# Designing a minibinder for a bacterial DUF4240 domain-containing protein

Target sequence: MDLKDFWAIIQDVHDRSDGDMEAKCDRLQTQLAGLSAEEAIAFSQHFDALMDRAYDWSLWGAAYLLQGGCSDDAFSDFRASLISRGQAAYETAIANPDAIDITDFDEEAWFFEGFQYAVADGVEAAAGFSPPRLQPHPNQPSGEEWQEEELEQLLPRLTALMEAADSD

Starting binder sequence: DEEIKRFLKELWEEIQELYKAGKATRKEIRRAYRLIFRKYARNPDIDKEELAREGYKLLRELIEKYVR

Co-folded model of the target and the binder:
């Protein structure tokens, strides 16, 4: 299974779930149960790599603005939820976090804890074990660490949108 | 630690006032959370990770309790 096959599974599950993250998690696990052990291991490795690539200060800044503070655990939920939305959403957010489309923003869906567990459970069921990571977890995010007062300059579009939402 | 307790208390009290006023919508609760969080996050000595973790936990509980 290459990355193209990974995204095909993600996209199919996303398209069939109509914004319901619990349904998305159930459908994902059903799809993963049909994989060979070798395919499930590869799926896990792609997911881990995409989670690690999303461990970036600028992307964390976007999550911070959207949630109003964002712990490392909440950022993990955000990164997994972002992956679950498909390749186009993921690549947009990676390339420019300020360009994230928050039309119909639903915090519960964007910070959904269950998706990364659905991946882990589905992979374990198909592989027969929990695959080890290929690379260690990153010690720190990529990019430049920000201070909260800098986010307005770094992410001006999202800041303006959230300020408008706060005002009414 | 004491600042985090104050934050959680202020957040809880503000959400209670919104509820009493019939204004406890998801949008208004999240707005109050963001404004109060920003106020406490300005303190350079506060543990921002714990502030965010505890704040988010309480926010989710209050939304679930008061918004249907």
């Amino acid at each position: 299974m290459d990355l193209k096959d990974f995204w095909a599974i993600i996209q199919d599950v996303h398209d069939r779930s109509d914004g319901d993250m619990e349904a998305k998690c159930d459908r994902l696990q059903t799809q993963l149960a049909g994989l060979s052990a070798e395919e499930a291991i590869a799926f896990s490795q792609h997911f881990d790599a995409l989670m690690d690539r999303a461990y970036d200060w600028s992307l964390w800044g976007a999550a911070y603005l959207l949630q109003g503070g964002c712990s490392d655990d909440a950022f993990s939920d955000f990164r997994a939820s972002l992956i679950s939305r498909g390749q186009a959403a993921y690549e947009t957010a990676i390339a420019n976090p300020d360009a994230i489309d928050i039309t119909d923003f639903d915090e519960e869906a964007w910070f959904f804890e269950g998706f990364q567990y659905a991946v882990a459970d589905g992979v374990e069921a198909a592989a027969g074990f929990s695959p080890p990571r290929l690379q260690p977890h990153p010690n720190q995010p990529s990019g430049e660490e920000w201070q909260e007062e800098e986010l307005e300059q770094l992410l001006p579009r999202l800041t303006a949108l959230m300020e408008a939402a706060d005002s009414d | 630690d004491e600042e985090i307790k104050r934050f959680l208390k202020e957040l809880w009290e503000e959400i209670q006032e919104l509820y009493k006023a019939g204004k406890a919508t998801r949008k208004e609760i999240r707005r109050a959370y963001r404004l109060i969080f920003r106020k406490y996050a300005r303190n350079p000595d506060i543990d921002k990770e714990e502030l965010a973790r505890e704040g988010y936990k309480l926010l989710r509980e209050l939304i679930e309790k008061y918004v249907r």

Every structure and outcome described here is a model's prediction, not an experimental finding.

## The binder's third helix

Binder R53, in helix 3, only grazes target S71 and D73. What verdict would you give R53->L?

Unfavourable; predicted binding goes down, and the starting design remains the current lead. The variant cannot be placed reliably on the target. Leucine may be a poor neighbour for serine and aspartate, though such faint original contacts explain little.

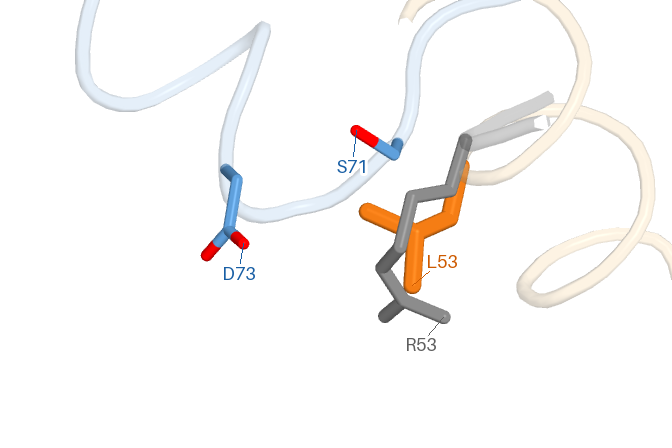
R53->L near target S71 and D73, with the old side chain in gray, the new one in orange and the target's residues in blue. Here and below, any dashes link polar atoms that lie close in one sampled model; the description keeps to bonds found in a majority of the models.

Binder Y56, also in helix 3, rests against target Q67. Compare the Y56->R variant with the current lead: which is predicted to bind more tightly?

The current lead is. No dependable binding pose emerges with arginine. A positive charge might seem a natural match for this acidic target, but a long, flexible cation may fit poorly beside Q67.

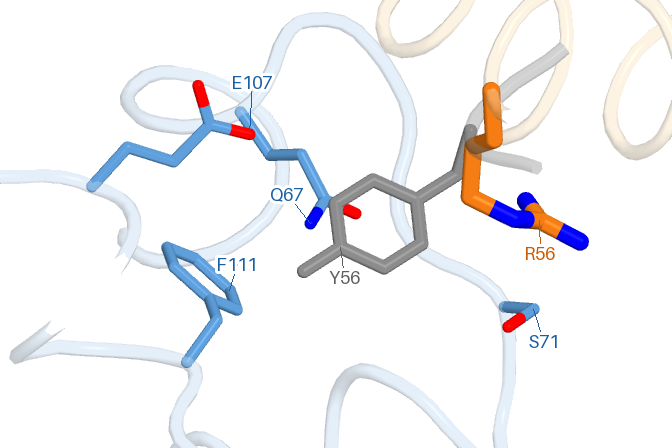
Y56->R, laid onto the earlier design's pose, with target Q67, S71 and E107.

Binder K48, in helix 3, has no consistent contact with the target. Pick the right word for predicted binding after K48->L: stronger or weaker?

Stronger, by a wide margin, and this variant becomes the current lead. L48 just brushes target Y64 and E148, too little to account for the gain. Leucine may offer a better nonpolar neighbour for the tyrosine ring, or help steady the binder's helix.

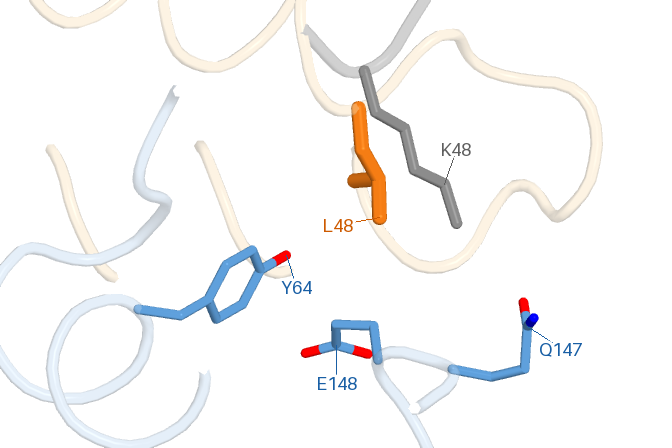
K48->L beside target Y64, Q147 and E148.

## Helices 2 and 3 side by side

In binder helix 2, R34 lies against target Q67, G68 and M162 and forms a salt bridge with D166, while R38 pairs with target E163. In helix 3, binder E49 sits on target S71 and D72 and hydrogen-bonds to the D72 backbone. Could you order a variant with R34->N, R38->I and E49->Q without worrying about losing binding?

No, binding is predicted to fall sharply. The variant has no trustworthy pose. Neither asparagine nor isoleucine can form the arginines' salt bridges, which is a plausible cause, but the three replacements cannot be judged separately.

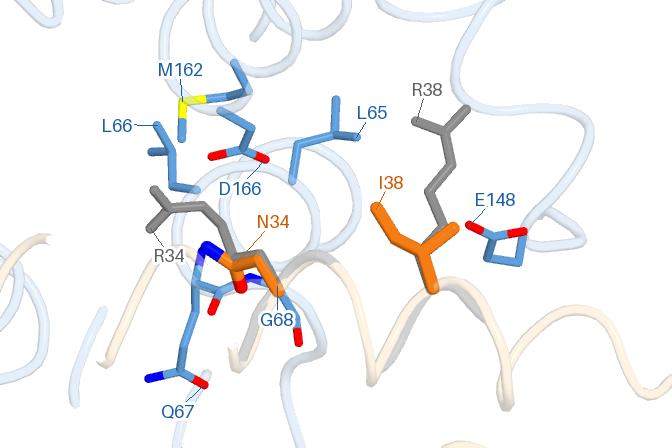
R34->N and R38->I, laid onto the earlier design's pose, with target Q67, G68, M162 and D166.

Binder A52, in helix 3, nestles against the target's loop at C70 and S71. Judge the A52->S variant: does predicted binding drop?

No, it climbs, and S52 joins L48 in the current lead. Serine keeps both contacts, reaches target G69 and hydrogen-bonds to the C70 backbone, although binder R34 loses its packing on target Q67. A small hydroxyl side chain probably satisfies the loop's backbone without crowding it.

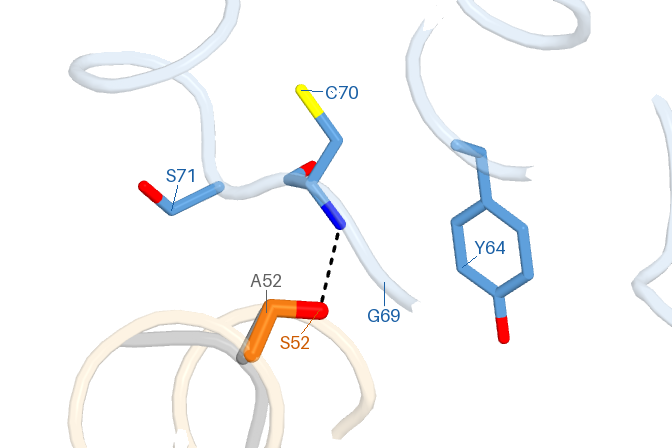
A52->S against target G69, C70 and S71.

Binder R30, in helix 2, leans on target E107 and forms a salt bridge with it. How would you rate R30->L for binding?

Very unfavourable; predicted binding goes far down, and the model finds no convincing pose. Leucine cannot pair with a carboxylate, so in this design the replacement probably leaves target E107 without a positive partner.

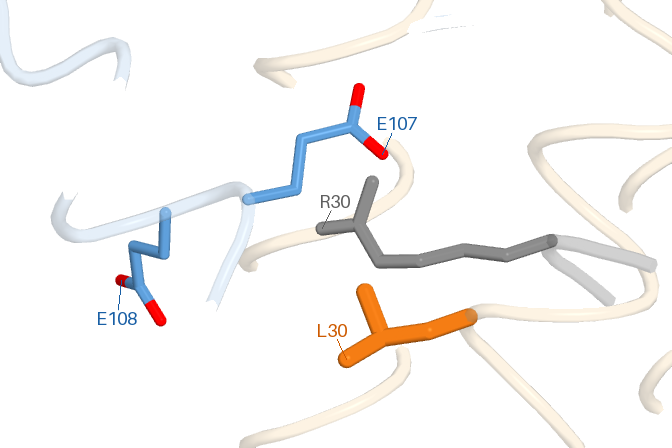
R30->L near target E107 and E108.

In the current lead, binder R53 makes only glancing contact with target S71. Set the R53->Y variant beside that lead: which should bind more tightly?

Neither; they look equivalent in the prediction, so R53 stays. Y53 settles against target S71, and binder Y33 gains a hydrogen bond to the backbone of target G68, with no net benefit. Since tyrosine is tolerated and leucine fares worse, this position may prefer a polar group without needing a charge.

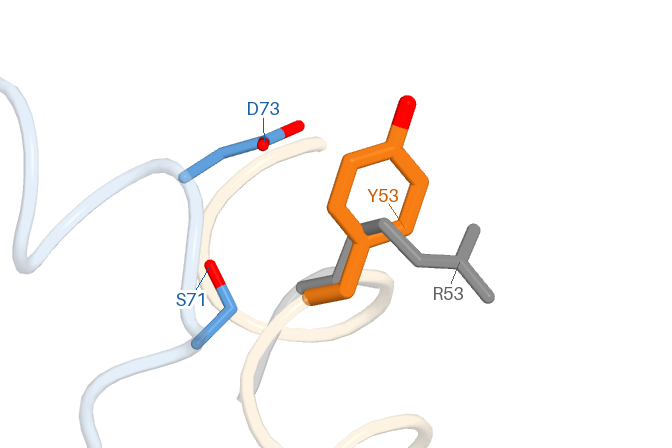
R53->Y beside target S71 and D73.

## The target's tail and its S71 loop

Binder R31, in helix 2, hydrogen-bonds to the backbone of the target's tail at D166, S167 and D168, and lies along both aspartates. Is predicted binding stronger or weaker with R31->E?

Much weaker, and the variant's position on the target becomes uncertain. Glutamate cannot donate the hydrogen bonds that arginine does, and the acidic tail probably repels it.

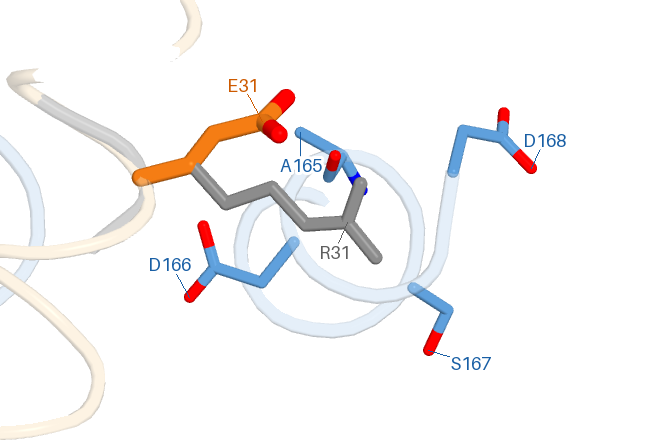
R31->E, laid onto the earlier design's pose, with target D166, S167 and D168.

Binder R31 holds that same tail, binder Y33 in helix 2 skims target Q67 and G68, and binder L48 lightly touches target Y64 and E148. Is it safe to order R31->L, Y33->I and L48->F together without fear of losing binding?

No, the expected loss is large, and no reliable pose is found. Losing the arginine's hydrogen bonds would fit the R31->E result, but the branched isoleucine or the bulkier phenylalanine could also contribute.

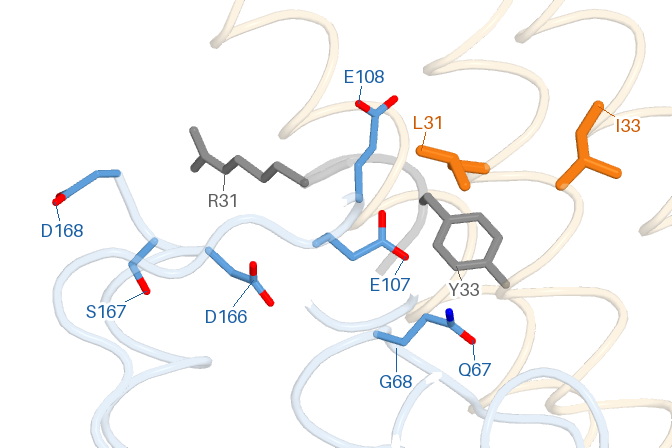
R31->L and Y33->I, laid onto the earlier design's pose, with target Q67, G68, D166 and D168.

Binder E49 rests on target S71 and D72 and hydrogen-bonds to the D72 backbone. Judge E49->D: does modelled binding drop?

Yes, it drops steeply, and the pose is no longer dependable. Aspartate keeps the charge but is one methylene shorter, so it may fall short of the backbone. It also favours helices less than glutamate does.

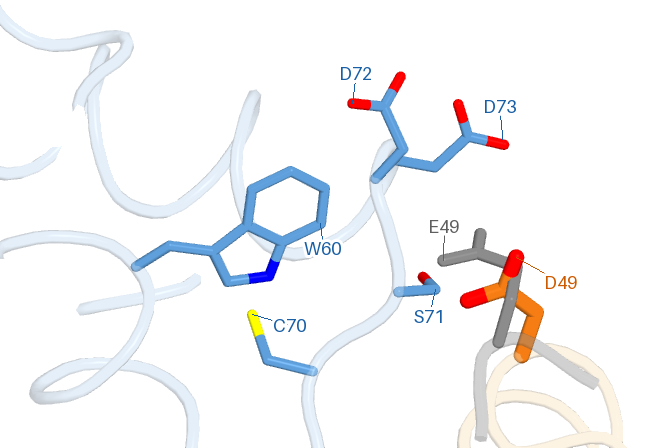
E49->D beside target S71, D72 and D73.

Binder R38 now only brushes target E148 and E163, binder L48 grazes target Y64 and E148, and binder E49 holds target S71 and D72. What is your verdict on combining R38->K, L48->P and E49->D?

Strongly unfavourable; predicted binding goes down, with no credible pose. E49->D is already very costly alone, and proline may distort helix 3 as well. The result says little about lysine at position 38.

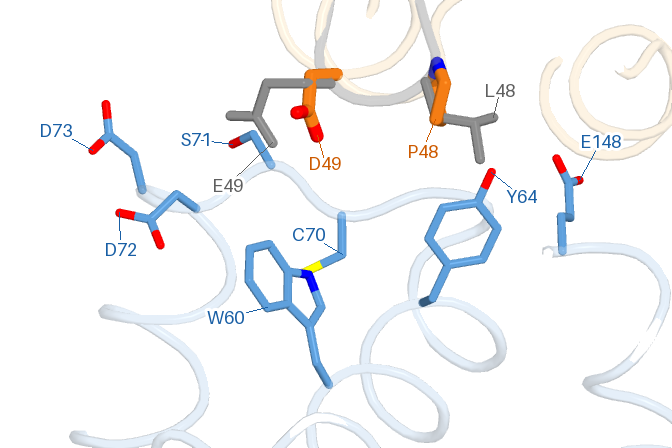
E49->D and L48->P with target Y64, S71, D72 and E148.

## Around target Q67 and E107

Binder R30 forms its salt bridge with target E107. Binder Y56 now lies against target Q67 and E107 and hydrogen-bonds to E107, while binder I63, further along helix 3, has no lasting target contact. Compare a variant carrying R30->L, Y56->E and I63->K with the current lead: which is predicted to bind more tightly?

The variant is, by a long way, and it becomes the current lead with all three replacements. L30 packs against target E107, and K63 forms salt bridges with target E107 and E108. E56 lies against target Q67 and S71, hydrogen-bonding to both, including the S71 backbone. Elsewhere, binder R26 meets target E108, and binder R34 regains target Q67 and bonds to the L66 backbone, while binder S52 loses touch with target G69.

R30->L is very costly alone, so its surroundings matter. K63 may take over as the positive partner of E107, but this variant cannot divide the credit.

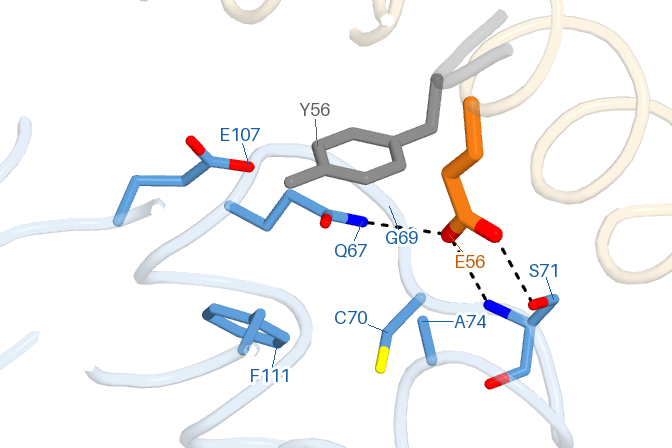
Y56->E among target Q67, S71 and E107.

Binder E56 hydrogen-bonds to target Q67 and S71. Which word fits predicted binding after E56->Q: stronger or weaker?

Weaker, and greatly so. Q56 stays against target Q67 and bonds to its backbone, but lets go of S71. Binder L30 loses its packing on target E107, as does binder R34 on target Q67 and G68. New contacts from binder Y33 to target G68 and from binder S52 to target G69 do not compensate. Glutamine is nearly the same size as glutamate, so the carboxylate, which accepts hydrogen bonds through both oxygens, seems to be what counts.

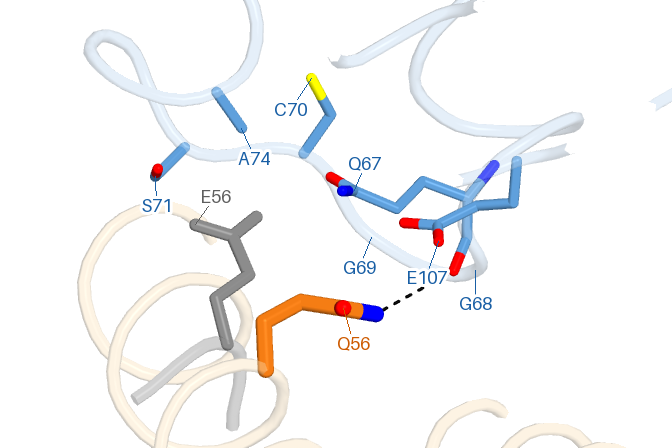
E56->Q with target Q67, G68, S71 and E107.

With binder E56 still linking target Q67 and S71, could you order E56->Y, restoring the original residue, and expect to keep binding?

No, binding is predicted to fall a long way. Y56 packs on target Q67 and E107 and hydrogen-bonds to E107, and binder S52 regains target G69, but position 56 no longer reaches S71. Because L30 and K63 remain, this variant isolates glutamate as important to the current lead, probably through its bonds to Q67 and S71.

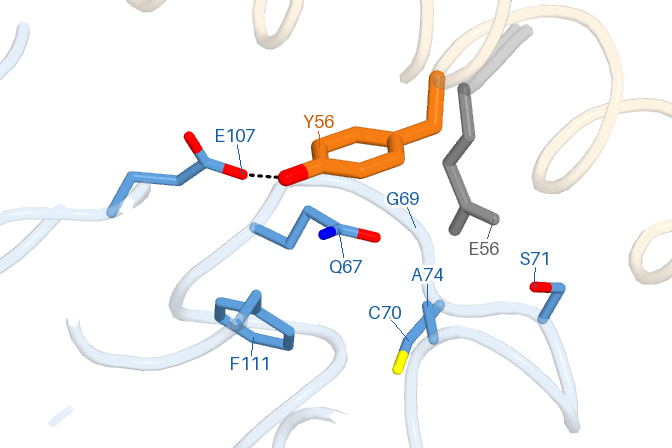
E56->Y with target Q67, S71 and E107.

## The target's glycine loop and its neighbours

Binder F37, in helix 2, lies across target Y64, G68 and G69. Judge the F37->A variant: does computed binding drop?

Yes, it drops heavily, and the model cannot settle on a pose. Glycines leave their backbone open to a flat ring, and alanine is probably too small to cover them or reach Y64.

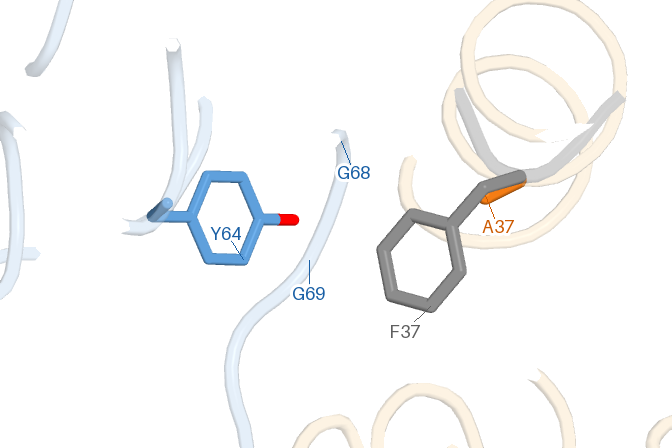
F37->A, laid onto the earlier design's pose, with target Y64, G68 and G69.

Binder L35, in helix 2, only just reaches target D166. Binder S52 sits on target C70 and S71 and bonds to the C70 backbone, while binder E56 bonds to target Q67 and S71. What verdict would you give L35->I, S52->Q and E56->S together?

Very unfavourable; predicted binding goes far down, no reliable pose emerges, and the current lead stands. Glutamine may crowd the loop, and serine lacks glutamate's reach and charge, though no single replacement can be blamed.

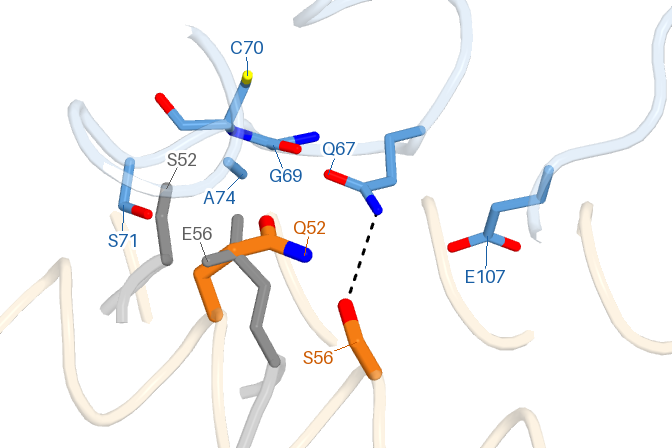
S52->Q and E56->S with target Q67, C70 and S71.

## What this target wants from a binder

The best design overall carries R30->L, K48->L, A52->S, Y56->E and I63->K. It is predicted to bind far better than the starting design, and its interface is modelled with confidence.

Final binder sequence: DEEIKRFLKELWEEIQELYKAGKATRKEILRAYRLIFRKYARNPDIDLEELSREGEKLLRELKEKYVR

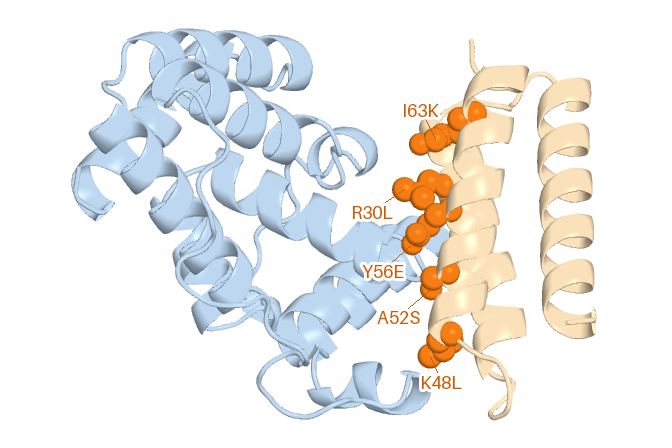
The whole final complex, with the target in pale blue, the binder in pale orange and the side chains that differ from the start as orange spheres.

The predictions favour positive side chains facing the target's acidic patches. Binder R31 and R34 meet target D166, binder R38 pairs with target E163, binder R26 with target E108, and binder K63 with target E107 and E108. Of these, only R31 is tested alone. Leucine at binder position 30 is favoured only in the company of E56 and K63.

Along the target's stretch from Y64 to D72, the predictions favour close fit and hydrogen bonding. The binder benefits from an aromatic ring at 37, a small hydroxyl at 52, and glutamates at 49 and 56, despite the target's overall negative charge. At the edge of the interface, leucine outperforms lysine at binder position 48, and position 53 accepts arginine or tyrosine.

The predictions argue against an acid at binder position 31, alanine at 37, leucine at 53, and arginine, glutamine or tyrosine at 56. They also warn against assuming that a similar side chain will do, since E49->D and E56->Q each bring a large predicted loss.